The target is a putative ester cyclase from Kribbella.

Target sequence: MDHETAEDFYRRYMERCNAHRFDELDEFVHQDVRINDEPAGLDQYAAGLRAMVAPFVDYRWQVLELLVDGDRLAARFNDTGVLRDGRKLETQEFAVYHLDDGKIAEVRGVWVKADTSVLNQLDDA

Starting minibinder sequence: RMSAESVERMFRRMLSGLKDQFISQVDEDPEKAEEDYDLAEVVARAWARHLAEYSDDDDDPEALRRLTEEFLAELREEIERRRR

Folding the sequences together gives this model.
Amino acid sequence: MDHETAEDFYRRYMERCNAHRFDELDEFVHQDVRINDEPAGLDQYAAGLRAMVAPFVDYRWQVLELLVDGDRLAARFNDTGVLRDGRKLETQEFAVYHLDDGKIAEVRGVWVKADTSVLNQLDDA
Amino acid sequence: RMSAESVERMFRRMLSGLKDQFISQVDEDPEKAEEDYDLAEVVARAWARHLAEYSDDDDDPEALRRLTEEFLAELREEIERRRR
């Protein structure tokens, strides 16, 4: 899959996720998708996404970077969740994907720990 | 429906990510540690309630609550460690 095709695929996939249309992921995700190195399947993947967003009146993945290398994608997000009482959770997430025949066959995702060491290690310090 | 084992494994992974986020936030701004704890508690308890709906085991809601309390105790210890 060339780079422009992968970017279009991923944009459409993320639009579907941000619409919370988790019953409509079969266009992008294999029925036998593996999640975080475990066999899972599309139904379990959708259930996990529903559970993840459920506490929030709004949850959005904002893609900050997308890297493409053949049938592998890596994305970095800023995730924003808004609770019913108005409080917000904001975190970064990385996800790595392996595509098979134009659909996601494997996904690994983690919320990223913020690292302040760069701010404390100024070049002239 | 999912097996209780799968639900609990999913929950543990979600809690692990939330713990890492919590630790990062407390390290960046220790003065907000109690606010960060309260947020993590709300999220974790909500996740436990929603995940219980997917389990095929009537005892799984209690197991998810126990995992939640263990998680919250770990967060409390992280706060206390930084005060010592």

Every structure and binding outcome described here is predicted by computation, not measured.

## Trial 1: Met2Leu

Binder Met2, in the N-terminal loop, lies against target Gln44. Is Met2Leu enhancing, neutral or detrimental for predicted affinity?

Prediction: Neutral. Leucine keeps the contact with Gln44, which suggests that either nonpolar side chain serves here. The starting design remains the parent, the best design so far.

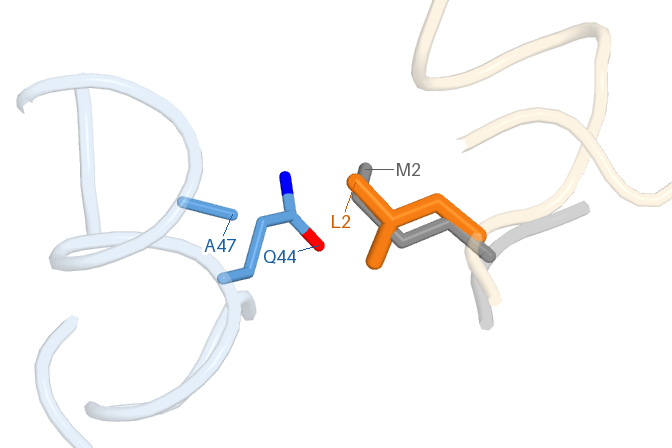
Met2Leu near target Gln44 and Ala47, with the old side chain gray, the new one orange and target residues blue. Only one of the repeated predictions is pictured each time, with dashes for its possible hydrogen bonds; the text follows the consensus of the predictions, so the two can differ.

## Trial 2: Arg13Phe/Val42Ala/Tyr54Phe

Arg13, on the binder's first helix, touches target Asn36. On its second helix, Val42 meets target Leu83 and Tyr54 meets target Ala47. Is Arg13Phe/Val42Ala/Tyr54Phe good or bad for predicted binding?

Prediction: Very bad. The binder can no longer be placed reliably on the target, so there are no new contacts to read. No single edit can be blamed, and all three are dropped.

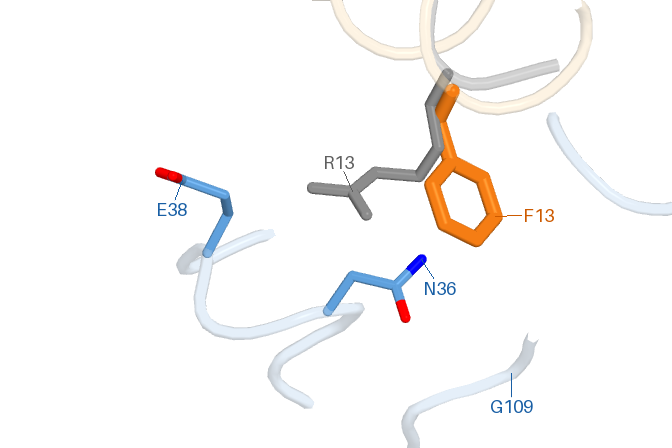
Arg13Phe with target Asn36, Glu38 and Gly109.

## Trial 3: Met10Thr

Met10, on the binder's first helix, rests on target Gln44 and Gly48. If we make Met10Thr, do we lose predicted affinity?

Prediction: No, affinity is kept. The shorter threonine only grazes Gln44, while binder Gln21 gains a contact with target Leu89. Methionine's reach seems dispensable, but the parent is unchanged.

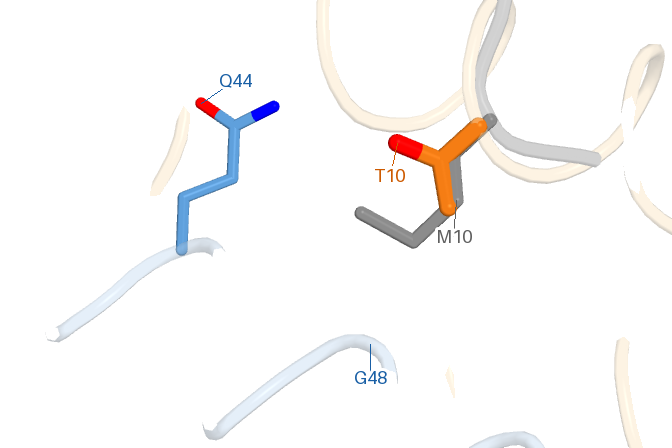
Met10Thr with target Gln44 and Gly48.

## Trial 4: Arg9Ser

Arg9, on the binder's first helix, lies against target Glu38 and forms a salt bridge with it. Does the Arg9Ser variant outperform the parent at predicted binding?

Prediction: No, it underperforms. Serine hardly reaches Glu38, although binder Trp47 gains a hydrogen bond to the backbone of target Ala51. The lost charge pair is a tempting explanation, but one substitution cannot establish it. Arg9 stays.

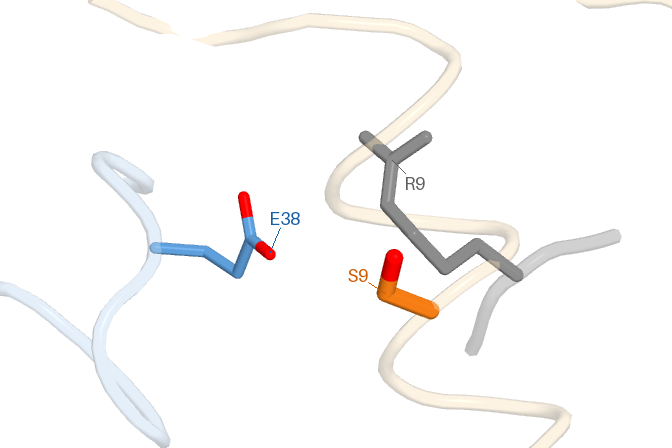
Arg9Ser with target Glu38.

## Trial 5: Arg9Asn

Suppose the same binder arginine, paired with target Glu38, undergoes Arg9Asn. What happens to predicted binding?

Prediction: Binding stays put, and so does the parent. Asparagine makes no lasting target contact, while binder Gln21 picks up target Leu89. The salt bridge therefore appears optional, and its loss alone does not explain why serine does worse.

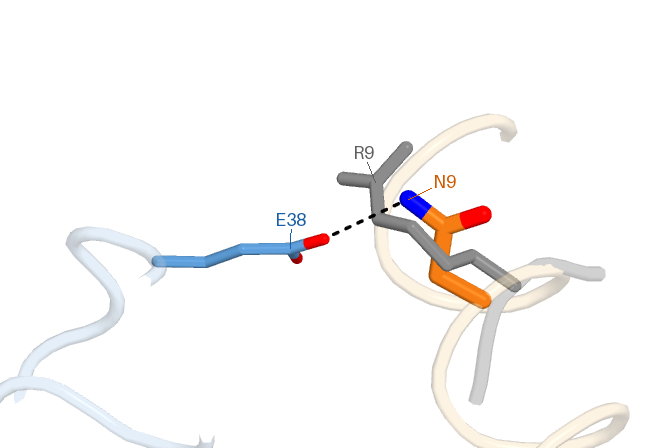
Arg9Asn with target Glu38.

## Trial 6: Val42Tyr

Binder Val42 sits against Leu83, on a target strand. Would you classify Val42Tyr as enhancing, neutral or detrimental for predicted affinity?

Prediction: Strongly detrimental. No dependable bound arrangement emerges. A large, rigid ring may not fit where valine does, though there are no contacts to confirm this. The edit is discarded.

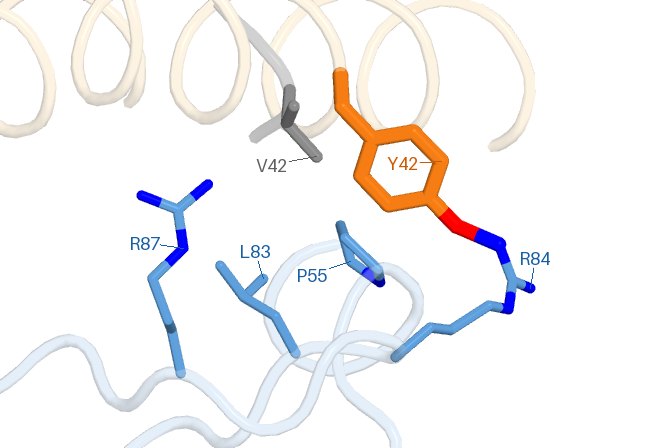
Val42Tyr with target Pro55, Leu83, Arg84 and Arg87.

## Trial 7: Tyr54Glu

Tyr54, at the end of the binder's second helix, covers Ala47 on a target helix. Good or bad for predicted binding: Tyr54Glu?

Prediction: Good. Glutamate only brushes Ala47, but further along the binder Asp38 forms a salt bridge with target Arg87, and Val43 meets target Leu83. Removing the ring may let the helix settle differently, and a negative charge plausibly suits the nearby target Arg50. This variant becomes the parent.

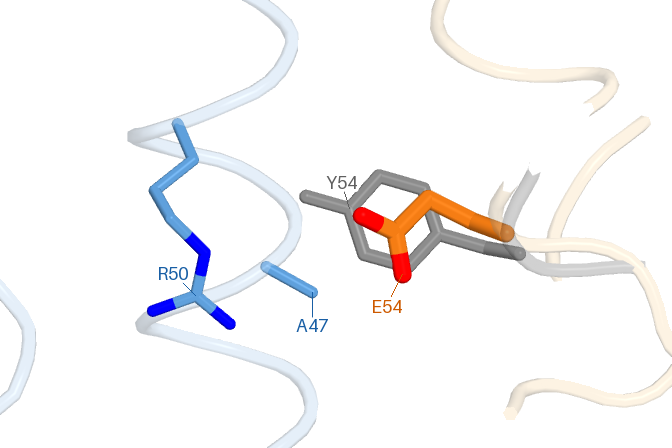
Tyr54Glu with target Ala47 and Arg50.

## Trial 8: Trp47Phe

Trp47, on the binder's second helix, contacts target Met52, Pro55 and Trp111 and hydrogen-bonds to the backbone of Met52. Does Trp47Phe cost predicted affinity?

Prediction: Yes, affinity falls sharply, and the binder's position becomes uncertain. Phenylalanine is smaller and lacks the indole NH, so it probably can neither fill this hydrophobic site nor donate the hydrogen bond. Trp47 is retained.

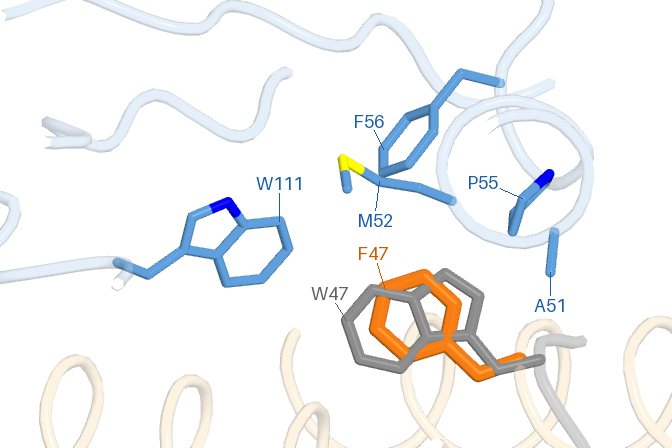
Trp47Phe with target Ala51, Met52, Pro55, Phe56 and Trp111.

## Trial 9: Val42Phe

Binder Val42 still touches target Leu83 in the parent. Is the Val42Phe variant predicted to outperform it?

Prediction: No, it underperforms and is set aside. Phenylalanine reaches Leu83, but binder Val43 loses its own contact there, and binder Asp38 loses its salt bridge to target Arg87. Taken with tyrosine's result, this suggests that aromatic bulk at 42 disturbs the neighboring fit.

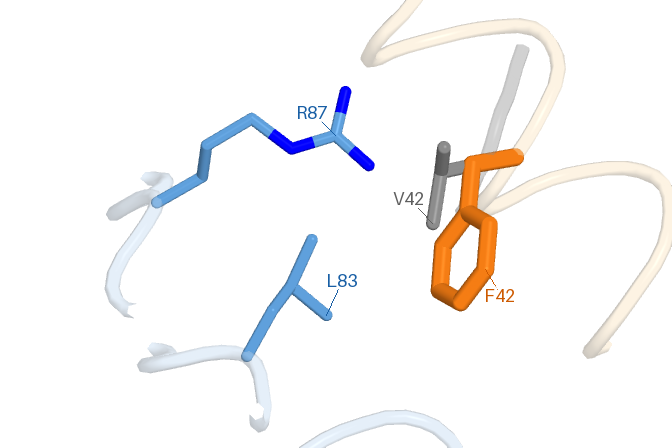
Val42Phe with target Leu83 and Arg87.

## Trial 10: Met14Lys

Met14, on the binder's first helix, presses against target Met52. What happens to predicted binding on introducing Met14Lys?

Prediction: Binding decreases. Lysine only skims target Gly48 and Met52. It is long and flexible like methionine, but its charged tip probably favors water over this nonpolar surface. Met14 stays.

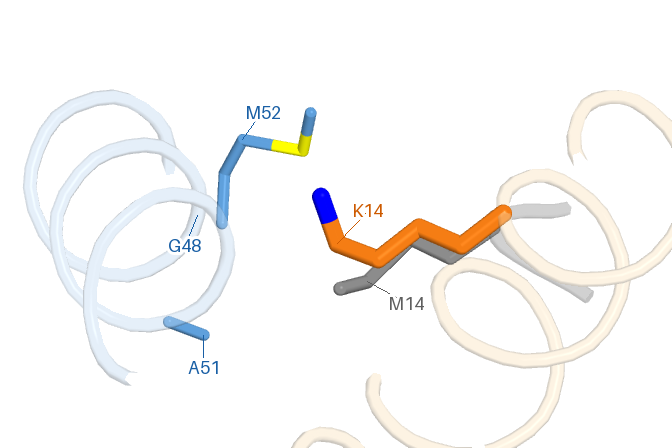
Met14Lys with target Gly48, Ala51 and Met52.

## Trial 11: Met2Leu/Leu39Met/Val42Glu

Binder Met2 touches target Gln44. On the binder's second helix, Leu39 contacts target Leu83 and Leu89, and Val42 contacts Leu83. Is Met2Leu/Leu39Met/Val42Glu predicted to be enhancing, neutral or detrimental?

Prediction: Enhancing. Leu2 keeps Gln44, and Met39 spreads across target Leu83, Arg87, Lys88 and Leu89. Glu42 forms a salt bridge with Arg87, despite lying near the like-charged target Asp85, while binder Asp38 gives up its bridge to that arginine.

Elsewhere, binder Glu54 now pairs with target Arg50, binder Arg9 stops packing against target Glu38, and binder Met10 leaves target Gly48. Met2Leu was neutral alone, so the gain likely comes from 39, 42 or both. All three edits enter the parent.

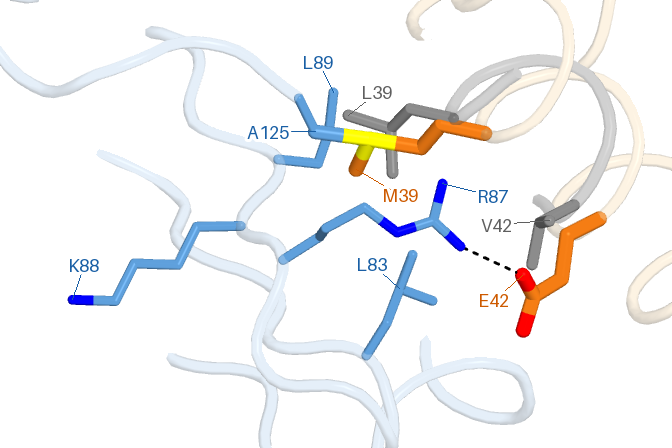
Leu39Met/Val42Glu with target Leu83, Arg87, Lys88 and Leu89.

## Trial 12: Leu51Gln

Leu51, on the binder's second helix, sits on target Ala51. Is Leu51Gln good or bad for modelled binding?

Prediction: Very bad. Glutamine scarcely touches the alanine, binder Met10 loses target Gln44, and binder Glu54 loses target Ala47. An alanine methyl group offers an amide no hydrogen-bond partner, so this spot likely needs a nonpolar side chain. Leu51 is kept.

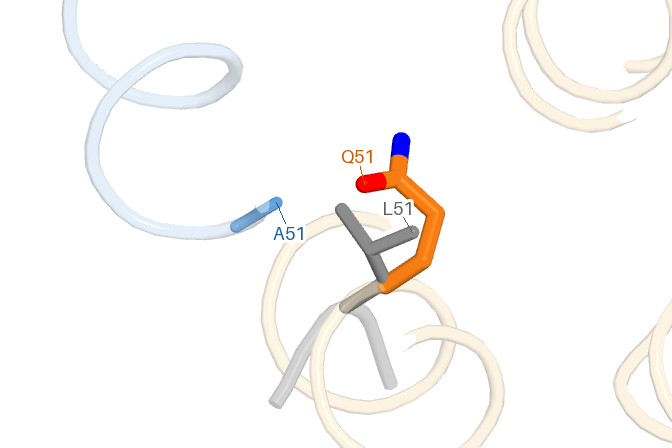
Leu51Gln with target Ala51.

## Trial 13: His50Ser

His50, on the binder's second helix, leans on target Ala51 and Ala54. If we make His50Ser, does predicted affinity drop?

Prediction: No, we gain affinity. Serine touches only Ala51, and binder Leu2 adds a contact with target Asp43. A smaller side chain may let the two helices sit together more comfortably, though the contacts do not clearly explain the gain. The edit joins the parent.

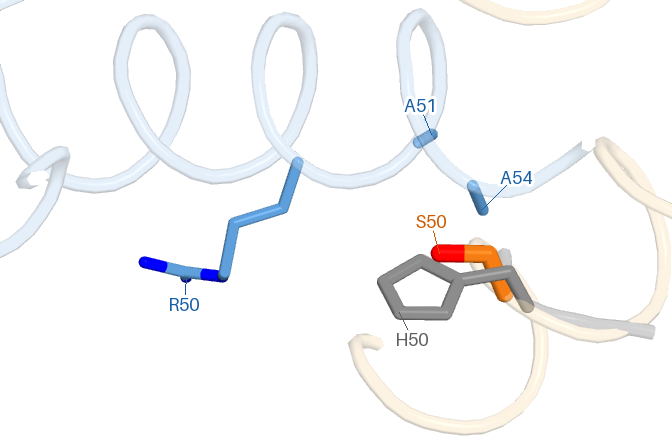
His50Ser with target Arg50, Ala51 and Ala54.

## Trial 14: Ser6Thr/Arg13Asn/Met14Phe

On the binder's first helix, Ser6 grazes target Gln44, Arg13 touches target Asn36, and Met14 covers target Ala51 and Met52. Does Ser6Thr/Arg13Asn/Met14Phe outperform the parent at predicted binding?

Prediction: No, they perform alike. Thr6 sits more firmly on Gln44, Asn13 has no stable target contact, and Phe14 keeps both of methionine's partners. Binder Ser50 gains a hydrogen bond to the Ala51 backbone, and several packing contacts shift. Phenylalanine seems tolerated at 14, but gains and losses may cancel. The parent stands.

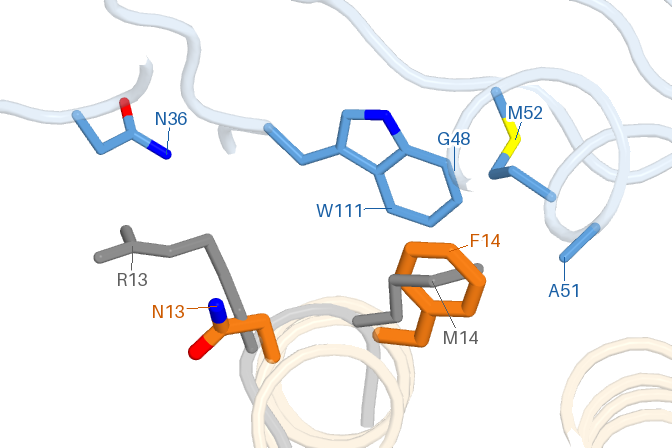
Arg13Asn/Met14Phe with target Asn36, Ala51, Met52 and Trp111.

## Trial 15: Met14Ile

Binder Met14 spans target Ala51 and Met52. Suppose we introduce Met14Ile: what happens to predicted binding?

Prediction: Binding decreases greatly, and the edit is dropped. Isoleucine keeps Met52 but misses Ala51. Among other shifts, binder Gln21 loses target Leu89, and binder Val43 trades target Pro55 for Leu83. Being hydrophobic is apparently not enough: isoleucine branches close to the backbone and may lack the reach of methionine or phenylalanine.

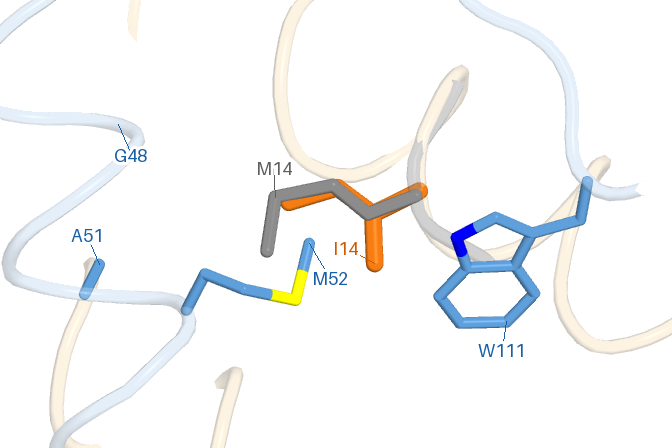
Met14Ile with target Gly48, Ala51, Met52 and Trp111.

## Trial 16: Leu51Glu

Binder Leu51 rests on target Ala51. How would you classify the predicted effect of Leu51Glu: enhancing, neutral or detrimental?

Prediction: Strongly detrimental. Glutamate still touches the alanine, but binder Leu2, Met14 and Val43 lose target Asp43, Ala51 and Pro55, respectively. As with glutamine, the likely cost is shielding a polar group from water without giving it a partner. The parent keeps leucine.

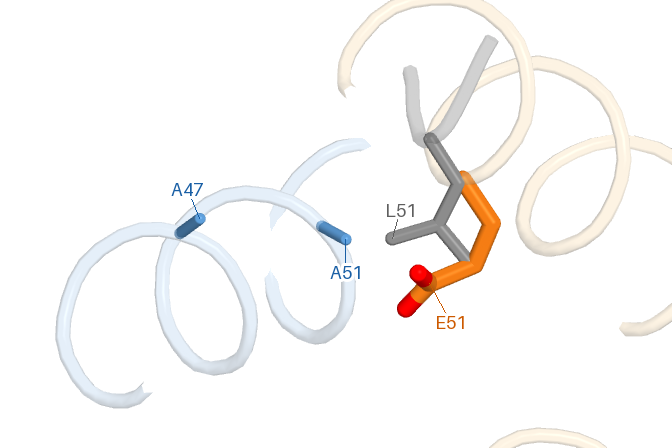
Leu51Glu with target Ala47 and Ala51.

## Trial 17: Val43Ile

Val43, on the binder's second helix, contacts Pro55 and Phe56 in a target loop. Good or bad for predicted binding: Val43Ile?

Prediction: Good. Isoleucine holds both contacts. On the binder's first helix, Met10 regains target Gly48, and Leu18 and Gln21 settle against target Trp111. One extra carbon probably fills the hydrophobic patch better and helps seat both helices. This variant becomes the parent.

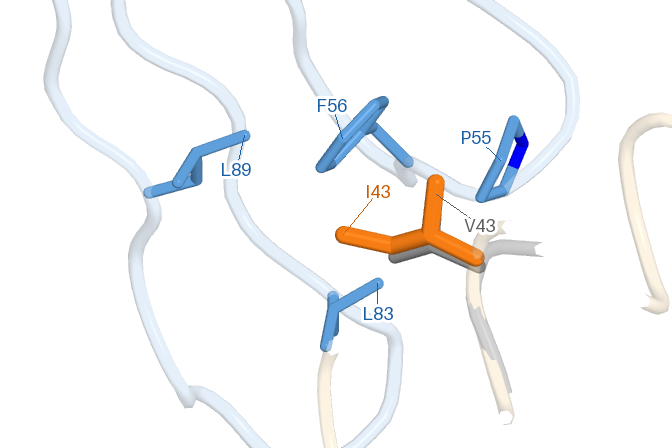
Val43Ile with target Pro55, Phe56, Leu83 and Leu89.

## Trial 18: Arg13Met/Glu28Trp/Glu54Met

Binder Arg13 touches and hydrogen-bonds to target Asn36. Glu28, on the same helix, brushes target Lys113 and Ala114. Binder Glu54 lies on target Ala47 and pairs with target Arg50. Do we lose predicted affinity with Arg13Met/Glu28Trp/Glu54Met?

Prediction: Yes, affinity falls steeply. Met13 touches Asn36 without the hydrogen bond, Trp28 finds no steady partner, and Met54 contacts target Ala47 and Ala51 without the salt bridge. Binder Leu2, Met10 and Leu18 also lose contacts. The missing polar interactions may be responsible, but the edits cannot be separated. None is kept.

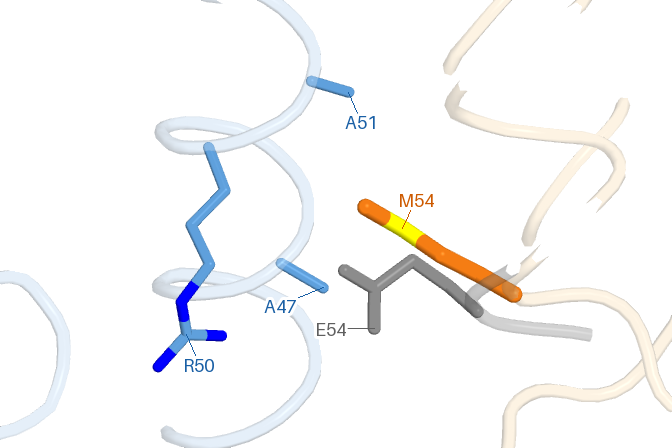
Glu54Met with target Ala47, Arg50 and Ala51.

## Trial 19: Glu54Trp

Binder Glu54 has the same target partners, Ala47 and Arg50. Does the Glu54Trp variant outperform the parent at predicted binding?

Prediction: No, it underperforms by a wide margin and is discarded. Tryptophan lies against both residues but cannot form the salt bridge, and binder Gln21 loses target Trp111. Since glutamate also beats tyrosine here, this site seems to prefer a negative charge to a large ring.

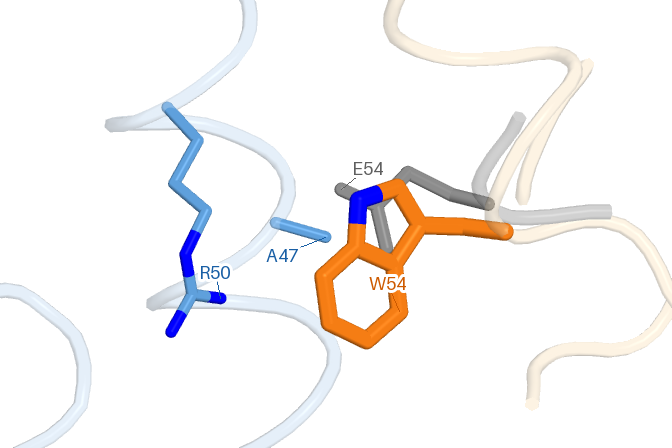
Glu54Trp with target Ala47 and Arg50.

## What the predictions favor

The best design comes from trial 17 and carries Met2Leu/Leu39Met/Val42Glu/Val43Ile/His50Ser/Tyr54Glu. It is predicted to bind far better than the start, with a confidently modelled interface.

Final sequence: RLSAESVERMFRRMLSGLKDQFISQVDEDPEKAEEDYDMAEEIARAWARSLAEESDDDDDPEALRRLTEEFLAELREEIERRRR

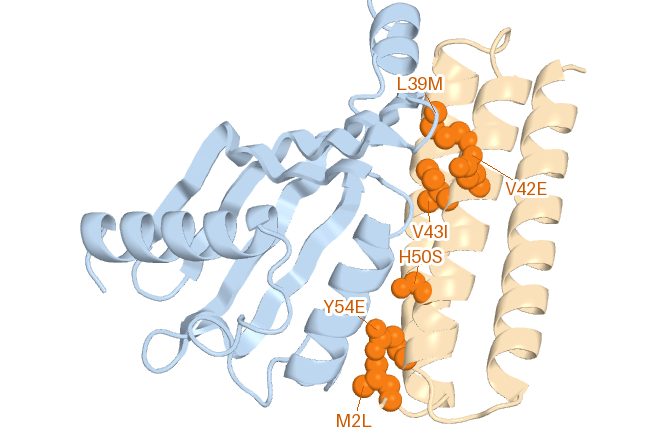
The final complex, with the target pale blue, the binder pale orange and side chains that differ from the start as orange spheres.

The predictions favor a closely fitted hydrophobic center. Binder Trp47 covers target Met52, Pro55 and Trp111 and hydrogen-bonds to the target backbone. Around it, binder Leu51 gives target Ala51 a nonpolar partner, Ile43 fits against target Pro55 and Phe56, and position 14 needs a nonpolar side chain that reaches target Ala51 and Met52, such as methionine. A small serine does better than histidine at binder position 50.

At the edges, the predictions favor acids facing target arginines: binder Glu54 at Arg50 and binder Glu42 at Arg87, the latter tested only alongside Met39, which lies on target Leu83 and Arg87. Binder Gln21 hydrogen-bonds to target Thr91 and the Glu90 backbone, and binder Leu18 meets target Trp111, but neither was varied. Binder positions 2 and 10 tolerate the changes tried, and the salt bridge from Arg9 appears optional, although serine there does worse.

On the binder, the predictions argue against shrinking Trp47, placing polar or charged groups at 51, using lysine or isoleucine at 14, and putting aromatic rings at 42 or 54.